# Fitting a nanobody to a helical Acb2/Tad1 surface

How does a binder hold helices on which greasy side chains sit among charged ones? Burying nonpolar surface usually pays, but stripping water from a charge is costly unless a partner awaits it. That is the problem posed by this Acb2/Tad1 hairpin domain-containing protein from Muribaculaceae.

The target: MENLNVKQLVELEEVAAATQAQLQQASNTIAKVYPNREASLVKTKIEEAMMWLDKYQAGVCIDLANKTCR

The starting nanobody: QVQLVESGGGLVQAGGSLRLSCAASGSTSNILLEGWYRQAPGKERELVAAIAVIDGETYYADSVKGRFTISRDNAKNTVYLQMNSLKPEDTAVYYCAAKLRFTPGAYWGQGTQVTVSS

Co-folded model of the target and the binder:
């Protein structure tokens, strides 16, 4: 992660969590369509995006943990 | 909601070993990162080790690298901290923490005391 300050990391954590919720909602919605190859691929790509976002979120959380004082 | 229960703390001689456990229950499928933090009296809480649930990638504070190992048993939703070659400066309350996918902030256990005597 770049050398970001605490305020920037908090904002990134919030945006990442919100984005993950949006992706989960899209995944739930696509599950309602009639299954075919194209619909299955859309669901797979959303799941792949969520996996990458999980890794991004973990990095932000670790950086924030290293910079925060209580 | 996630509940975390730590165990395995205690008193140990310098050079000794301890293994901490943290069992998670509740909405465990949403956990993206688990870790151990510690806080010594009069000091700020610091991250000791963390493990990402998605791929098992680990992170260690420089002060514990080579001595501590974090691992996760996915079937049991339990994270472990194997602490070897313990030093008096490792004395602290150790907290298990979990970061969930959809909410900022962390869920914390109650802490377990680790005391390393010389």
């Amino acid at each position: 992660m770049e050398n970001l300050n605490v305020k920037q990391l908090v904002e990134l954590e919030e945006v990442a969590a919100a984005t993950q919720a949006q992706l989960q909602q899209a995944s739930n919605t696509i599950a309602k369509v009639y299954p075919n190859r194209e619909a299955s691929l859309v669901k797979t790509k959303i799941e792949e995006a969520m996996m990458w976002l999980d890794k991004y979120q973990a990095g932000v959380c670790i950086d924030l943990a290293n910079k925060t004082c209580r | 909601q996630v509940q975390l229960v730590e165990s395995g703390g205690g008193l140990v001689q310098a050079g000794g070993s301890l293994r901490l456990s943290c069992a998670a229950s509740g909405s465990t499928s949403n956990i993206l990162l688990e870790g151990w933090y510690r806080q010594a009296p009069g000091k700020e809480r610091e991250l000791v080790a963390a493990i990402a649930v998605i791929d098992g990638e680990t992170y260690y504070a420089d002060s514990v690298k080579g001595r501590f190992t974090i691992s996760r048993d996915n079937a049991k939703n339990t994270v472990y901290l194997q602490m070897n070659s313990l030093k008096p400066e490792d004395t602290a309350v150790y907290y298990c923490a979990a970061k969930l996918r959809f909410t900022p902030g962390a869920y914390w256990g109650q802490g377990t005391q680790v005391t390393v005597s010389s």

All structures and binding outcomes here are computed rather than measured. Residues are numbered sequentially along each chain, without an antibody numbering scheme. Each round makes one substitution in the reference, the best binder so far.

## Round 1

Problem: Does Gly105 to Thr, in CDR3, weaken or strengthen the association?

Solution: Neither, in the prediction, so the reference stays. The backbone hydrogen bond to target Glu13 disappears, while binder Leu32 gains packing on target Asp54, perhaps compensating.

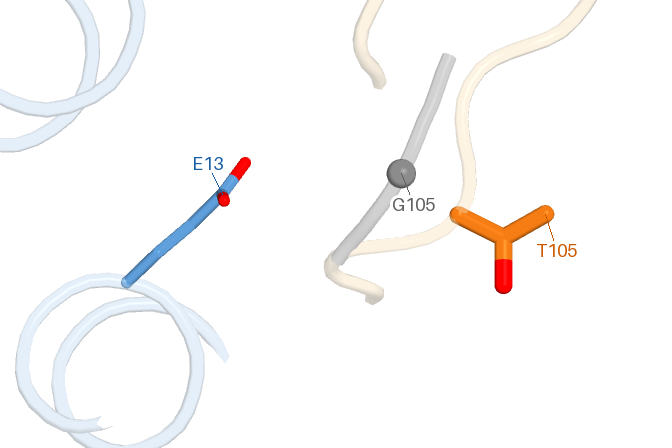
Gly105 to Thr near target Glu13, with the old side chain gray, the new one orange and target residues blue. Dashes in these pictures mark polar contacts in a single prediction; some don't hold up in repeat predictions, and the text doesn't count them.

## Round 2

Problem: Is Glu57 to Arg, in CDR2, likely to make the binder stickier?

Solution: No, predicted binding is unchanged, and Glu57 stays. Arginine gives up the salt bridge to target Lys55 and only grazes the helix. Contacts gained elsewhere may offset the loss.

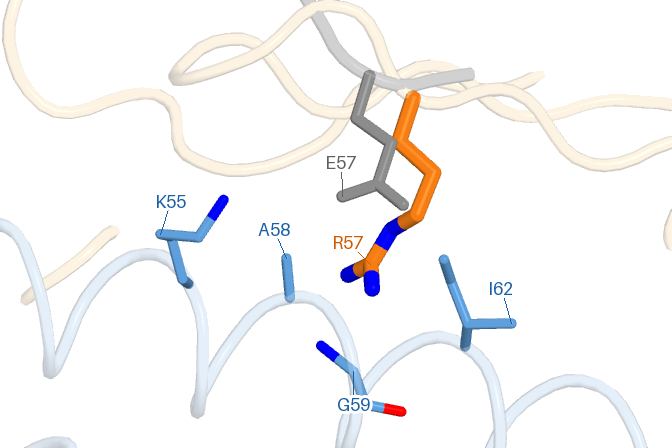
Glu57 to Arg with target Lys55, Ala58, Gly59 and Ile62.

## Round 3

Problem: What happens to binding when CDR2 carries Ile54 to Val?

Solution: Predicted binding improves, making this the reference. Isoleucine packs on target Met51, whereas valine lies against target Asp54 and Lys55. One carbon fewer may let the loop settle closer.

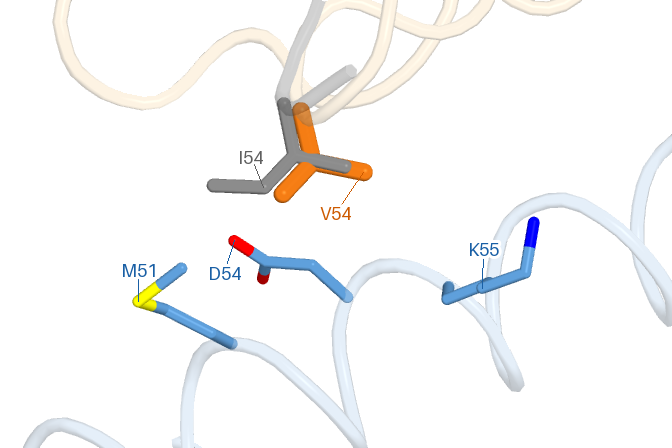
Ile54 to Val with target Met51, Asp54 and Lys55.

## Round 4

Problem: Could Leu33 to Asn, in CDR1, cost the binder some grip?

Solution: Yes, the predicted grip loosens, and Leu33 stays. Leucine packs on target Ile62, a plausibly poor partner for a polar amide. The variant has no reliable modelled position, however, so its contacts are unknown.

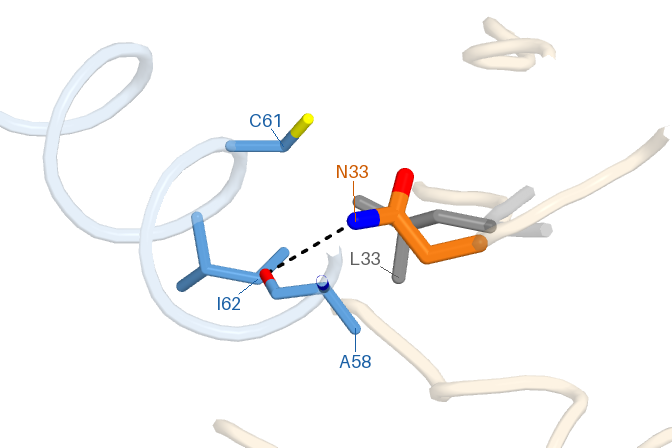
Leu33 to Asn with target Ala58, Cys61 and Ile62.

## Round 5

Problem: Is Ala52 to Val, in CDR2, a neutral change?

Solution: No, it is predicted to be beneficial and joins the reference. Alanine hardly reaches target Ala58, but valine packs against it. The two added methyl groups probably fill a small gap.

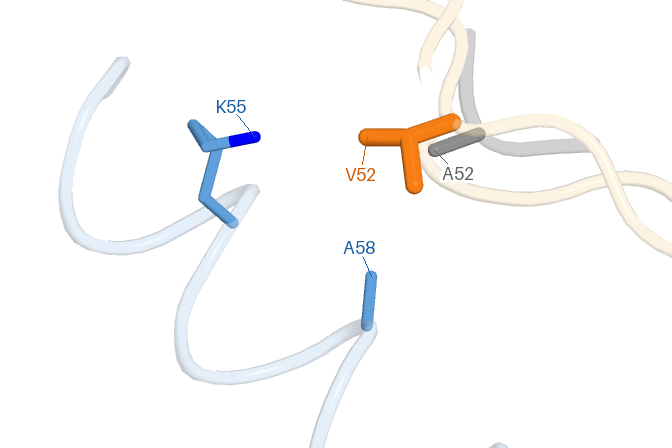
Ala52 to Val with target Lys55 and Ala58.

## Round 6

Problem: Does Leu33 to Asp weaken or strengthen the association?

Solution: It greatly weakens the predicted association and is discarded. Leucine covers target Ala58 and Ile62, while aspartate merely brushes Ala58 and Cys61. As with asparagine, this nonpolar patch seems to resist polarity, and a charge may add to the cost.

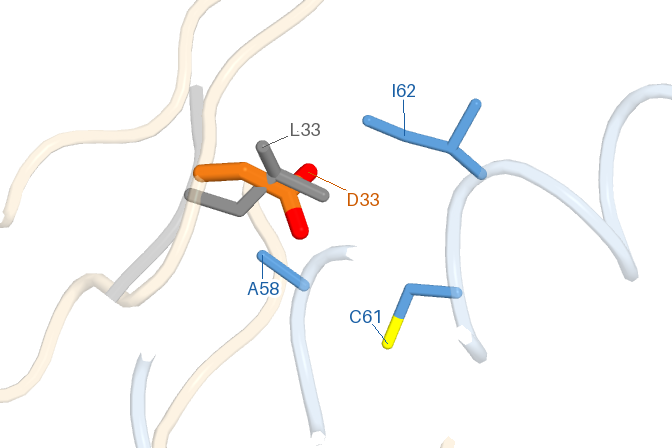
Leu33 to Asp with target Ala58, Cys61 and Ile62.

## Round 7

Problem: Is Leu32 to Ile, in CDR1, likely to make the binder stickier?

Solution: Yes, it is predicted to be stickier and becomes the reference. The side chain still packs on target Gln57 but trades Ala58 for Asp54. Since the two residues are isomers, shape is the likely cause.

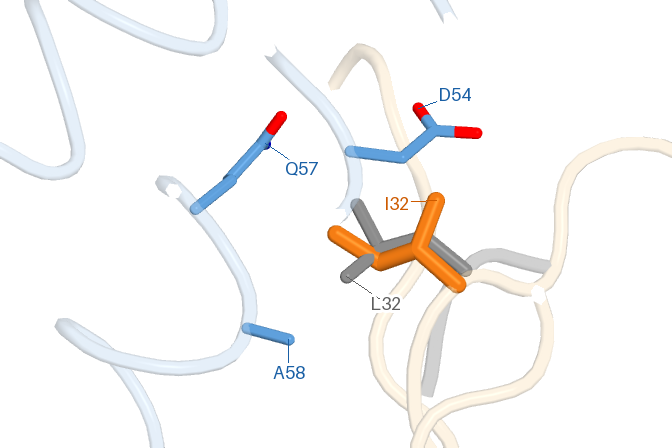
Leu32 to Ile with target Asp54, Gln57 and Ala58.

## Round 8

Problem: What happens to binding when CDR3 carries Leu100 to Asp?

Solution: Predicted binding stays level, and Leu100 remains. Either residue only skims target Gln57, so the charge can probably stay in water. Binder Val54 loses its packing on target Asp54 at no evident cost.

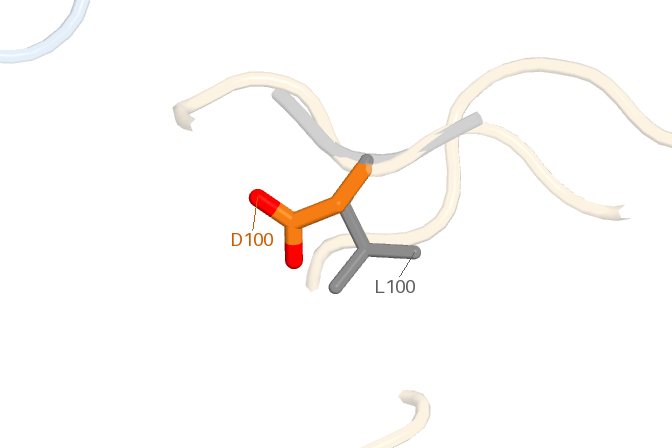
Close-up of Leu100 to Asp, with no target residue near enough to draw.

## Round 9

Problem: Could Val54 to His cost the binder some grip?

Solution: Yes, the modelled grip loosens, so Val54 stays. In the current reference, valine touches target Met51, Asp54 and Lys55; histidine keeps only Lys55. Binder Val52 also leaves target Ala58, suggesting that the bulkier ring displaces the loop.

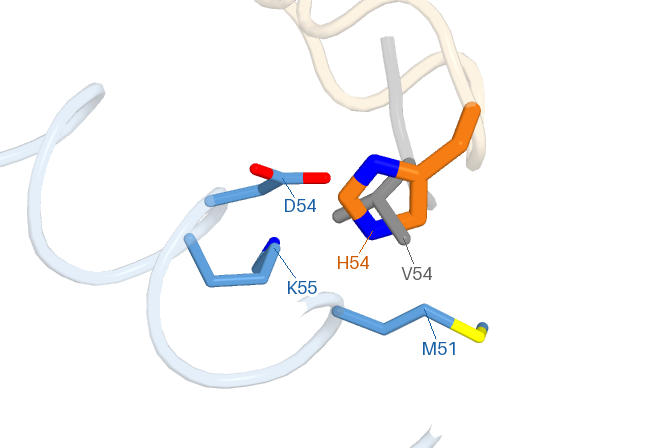
Val54 to His with target Met51, Asp54 and Lys55.

## Round 10

Problem: Is Asp55 to Val, in CDR2, a neutral change?

Solution: No, it is predicted to be detrimental and is dropped. Aspartate packs on target Lys55 and forms a salt bridge with it. Valine makes no lasting contact, apparently offering nothing in exchange.

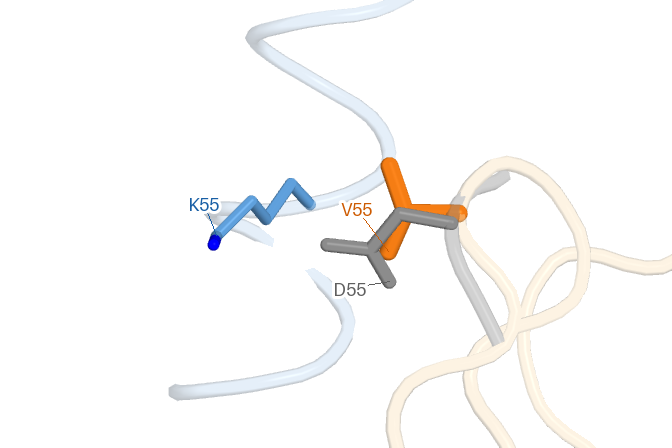
Asp55 to Val with target Lys55.

## Round 11

Problem: Does Phe102 to Leu, in CDR3, weaken or strengthen the association?

Solution: It weakens the predicted association, so Phe102 stays. The ring spans target Gln20, Ala21, Gln24 and Met50, while leucine reaches only the first two. Contacts with target Glu13 and Arg70 also go. A broad, flat side chain seems to seat this loop better.

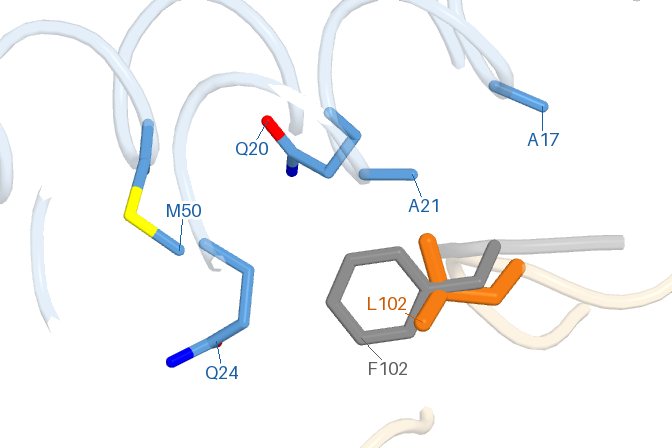
Phe102 to Leu with target Ala17, Gln20, Ala21, Gln24 and Met50.

## Round 12

Problem: Is Ala50 to Val, in CDR2, likely to make the binder stickier?

Solution: No, it is predicted to be less sticky, and Ala50 remains. Both residues pack on target Ile62, but binder Trp108 loses target Arg70. Extra bulk where contact already exists may nudge the partners apart.

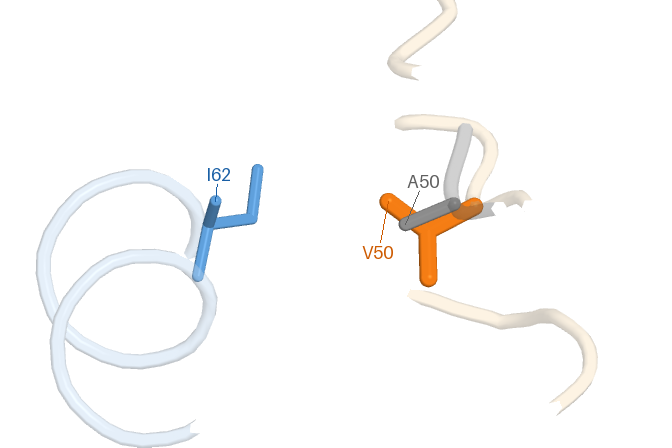
Ala50 to Val with target Ile62.

## Round 13

Problem: What happens to binding when CDR3 carries Lys99 to Asn?

Solution: Predicted binding improves, giving a new reference. Asparagine keeps the packing on target Cys61 but loses the salt bridge to Glu13. Binder Leu100 gains a backbone hydrogen bond to target Gln57, and framework Glu44 forms a salt bridge with target Arg70 as Tyr37 lets go of it. The benefit may come from this resettling.

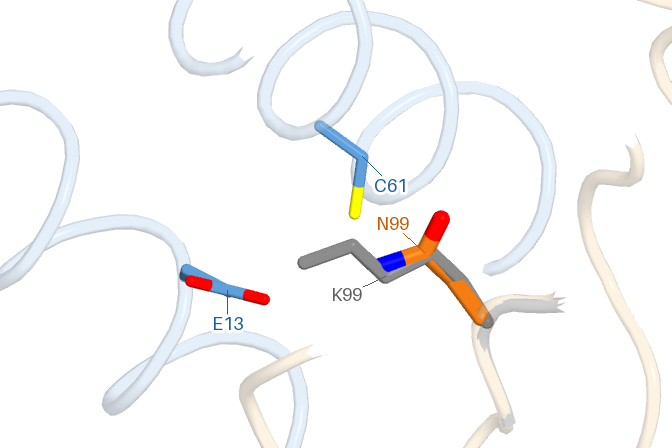
Lys99 to Asn with target Glu13 and Cys61.

## Round 14

Problem: Could Arg101 to Ser, in CDR3, cost the binder some grip?

Solution: Yes, the predicted grip loosens sharply, so Arg101 stays. Serine keeps the packing on target Gln20 and the backbone hydrogen bond to Gln57, but loses the salt bridge to Asp54. That pairing is probably central, although contacts with target Met50 and Arg70 vanish too.

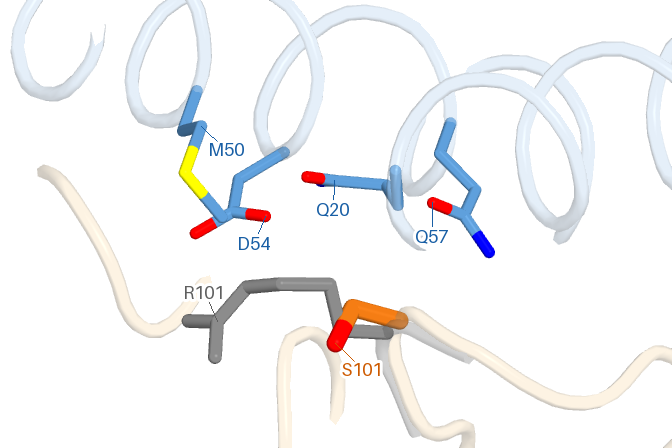
Arg101 to Ser with target Gln20, Met50, Asp54 and Gln57.

## Round 15

Problem: Is Leu100 to Val a neutral change?

Solution: No, it is computed to be detrimental and is set aside. The backbone hydrogen bond to target Gln57 survives. Binder Glu44 loses its salt bridge to target Arg70, but the local contacts do not explain the decline.

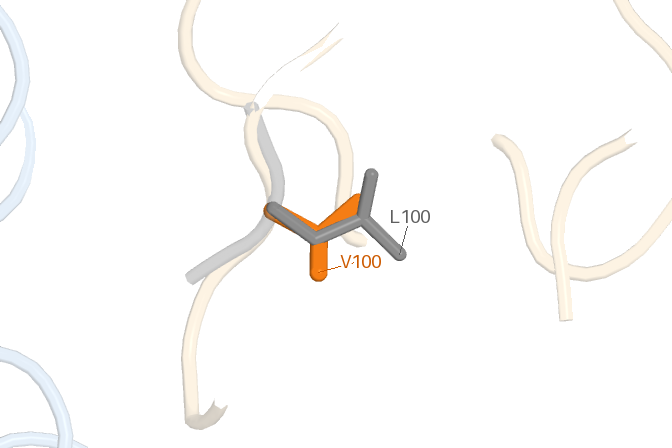
Close-up of Leu100 to Val, with no target residue near enough to draw.

## Round 16

Problem: Does Asp55 to Trp weaken or strengthen the association?

Solution: Neither, by prediction, and Asp55 stays. Tryptophan loses the salt bridge but packs on target Met51, Trp52 and Lys55 and hydrogen-bonds to the Met51 backbone. Unlike valine, it seems to repay the loss, even though binder Val54 sheds some packing.

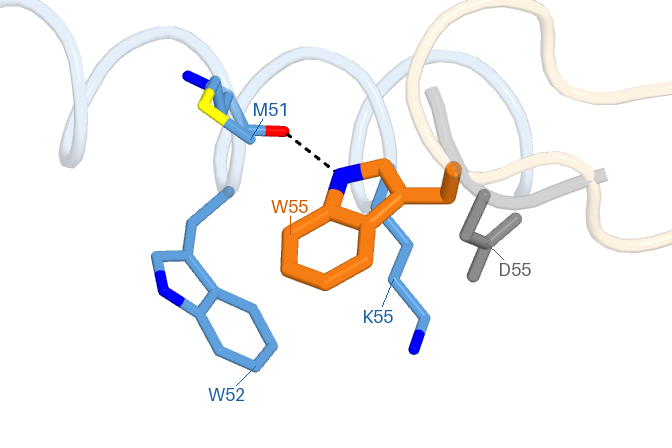
Asp55 to Trp with target Met51, Trp52 and Lys55.

## Round 17

Problem: Is Tyr59 to Glu, in CDR2, likely to make the binder stickier?

Solution: No, predicted binding is unchanged, and Tyr59 remains. Glutamate still packs on target Ile62 but lacks the hydrogen bond to Asn66. The Glu44 salt bridge to target Arg70 also goes, suggesting that neither link is decisive.

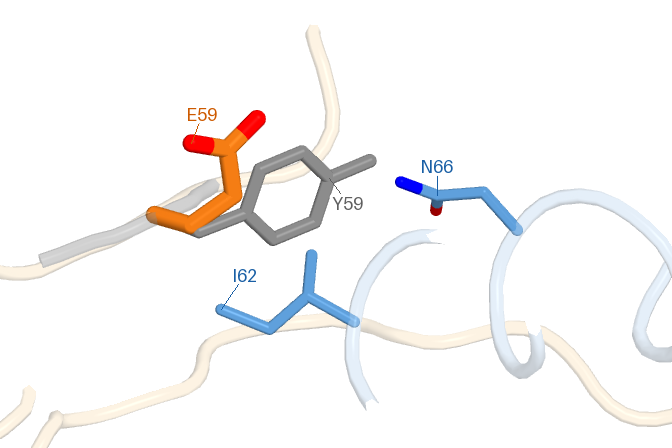
Tyr59 to Glu with target Ile62 and Asn66.

## What this target wants

The best design combines Leu32 to Ile, Ala52 to Val, Ile54 to Val and Lys99 to Asn. Its interface is confidently modelled, and its predicted binding is far better than the start's.

Its sequence: QVQLVESGGGLVQAGGSLRLSCAASGSTSNIILEGWYRQAPGKERELVAAIVVVDGETYYADSVKGRFTISRDNAKNTVYLQMNSLKPEDTAVYYCAANLRFTPGAYWGQGTQVTVSS

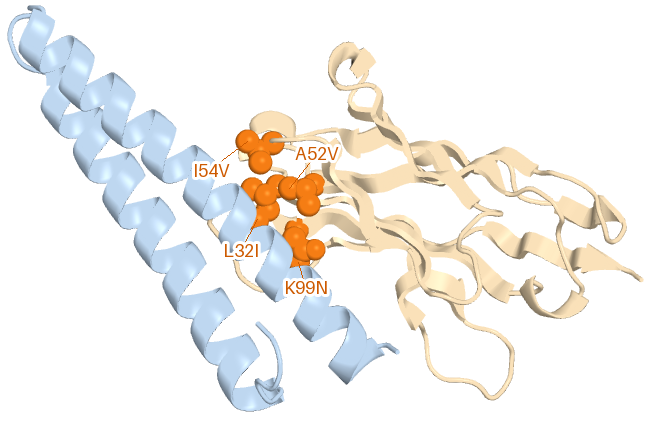
The final complex, with the target pale blue, the binder pale orange and the changed side chains as orange spheres.

The predictions favor closely fitted nonpolar side chains along the helix from target Met51 to Ile62: binder Ile32, Leu33, Ala50, Val52 and Val54. In CDR3, they favor Arg101 paired with target Asp54, the broad Phe102 ring reaching from target Gln20 to Met50, and asparagine over lysine at binder position 99.

Salt bridges appear unequal in value. Those from binder positions 57 and 99 prove dispensable in the models, while position 55 does best with either an acid for target Lys55 or a large ring making contacts of its own.

The predictions argue most strongly against aspartate at binder position 33 and serine at 101. They also disfavor asparagine at 33, extra bulk at 50 or 54, valine at 55 or 100, and leucine in place of the ring at 102.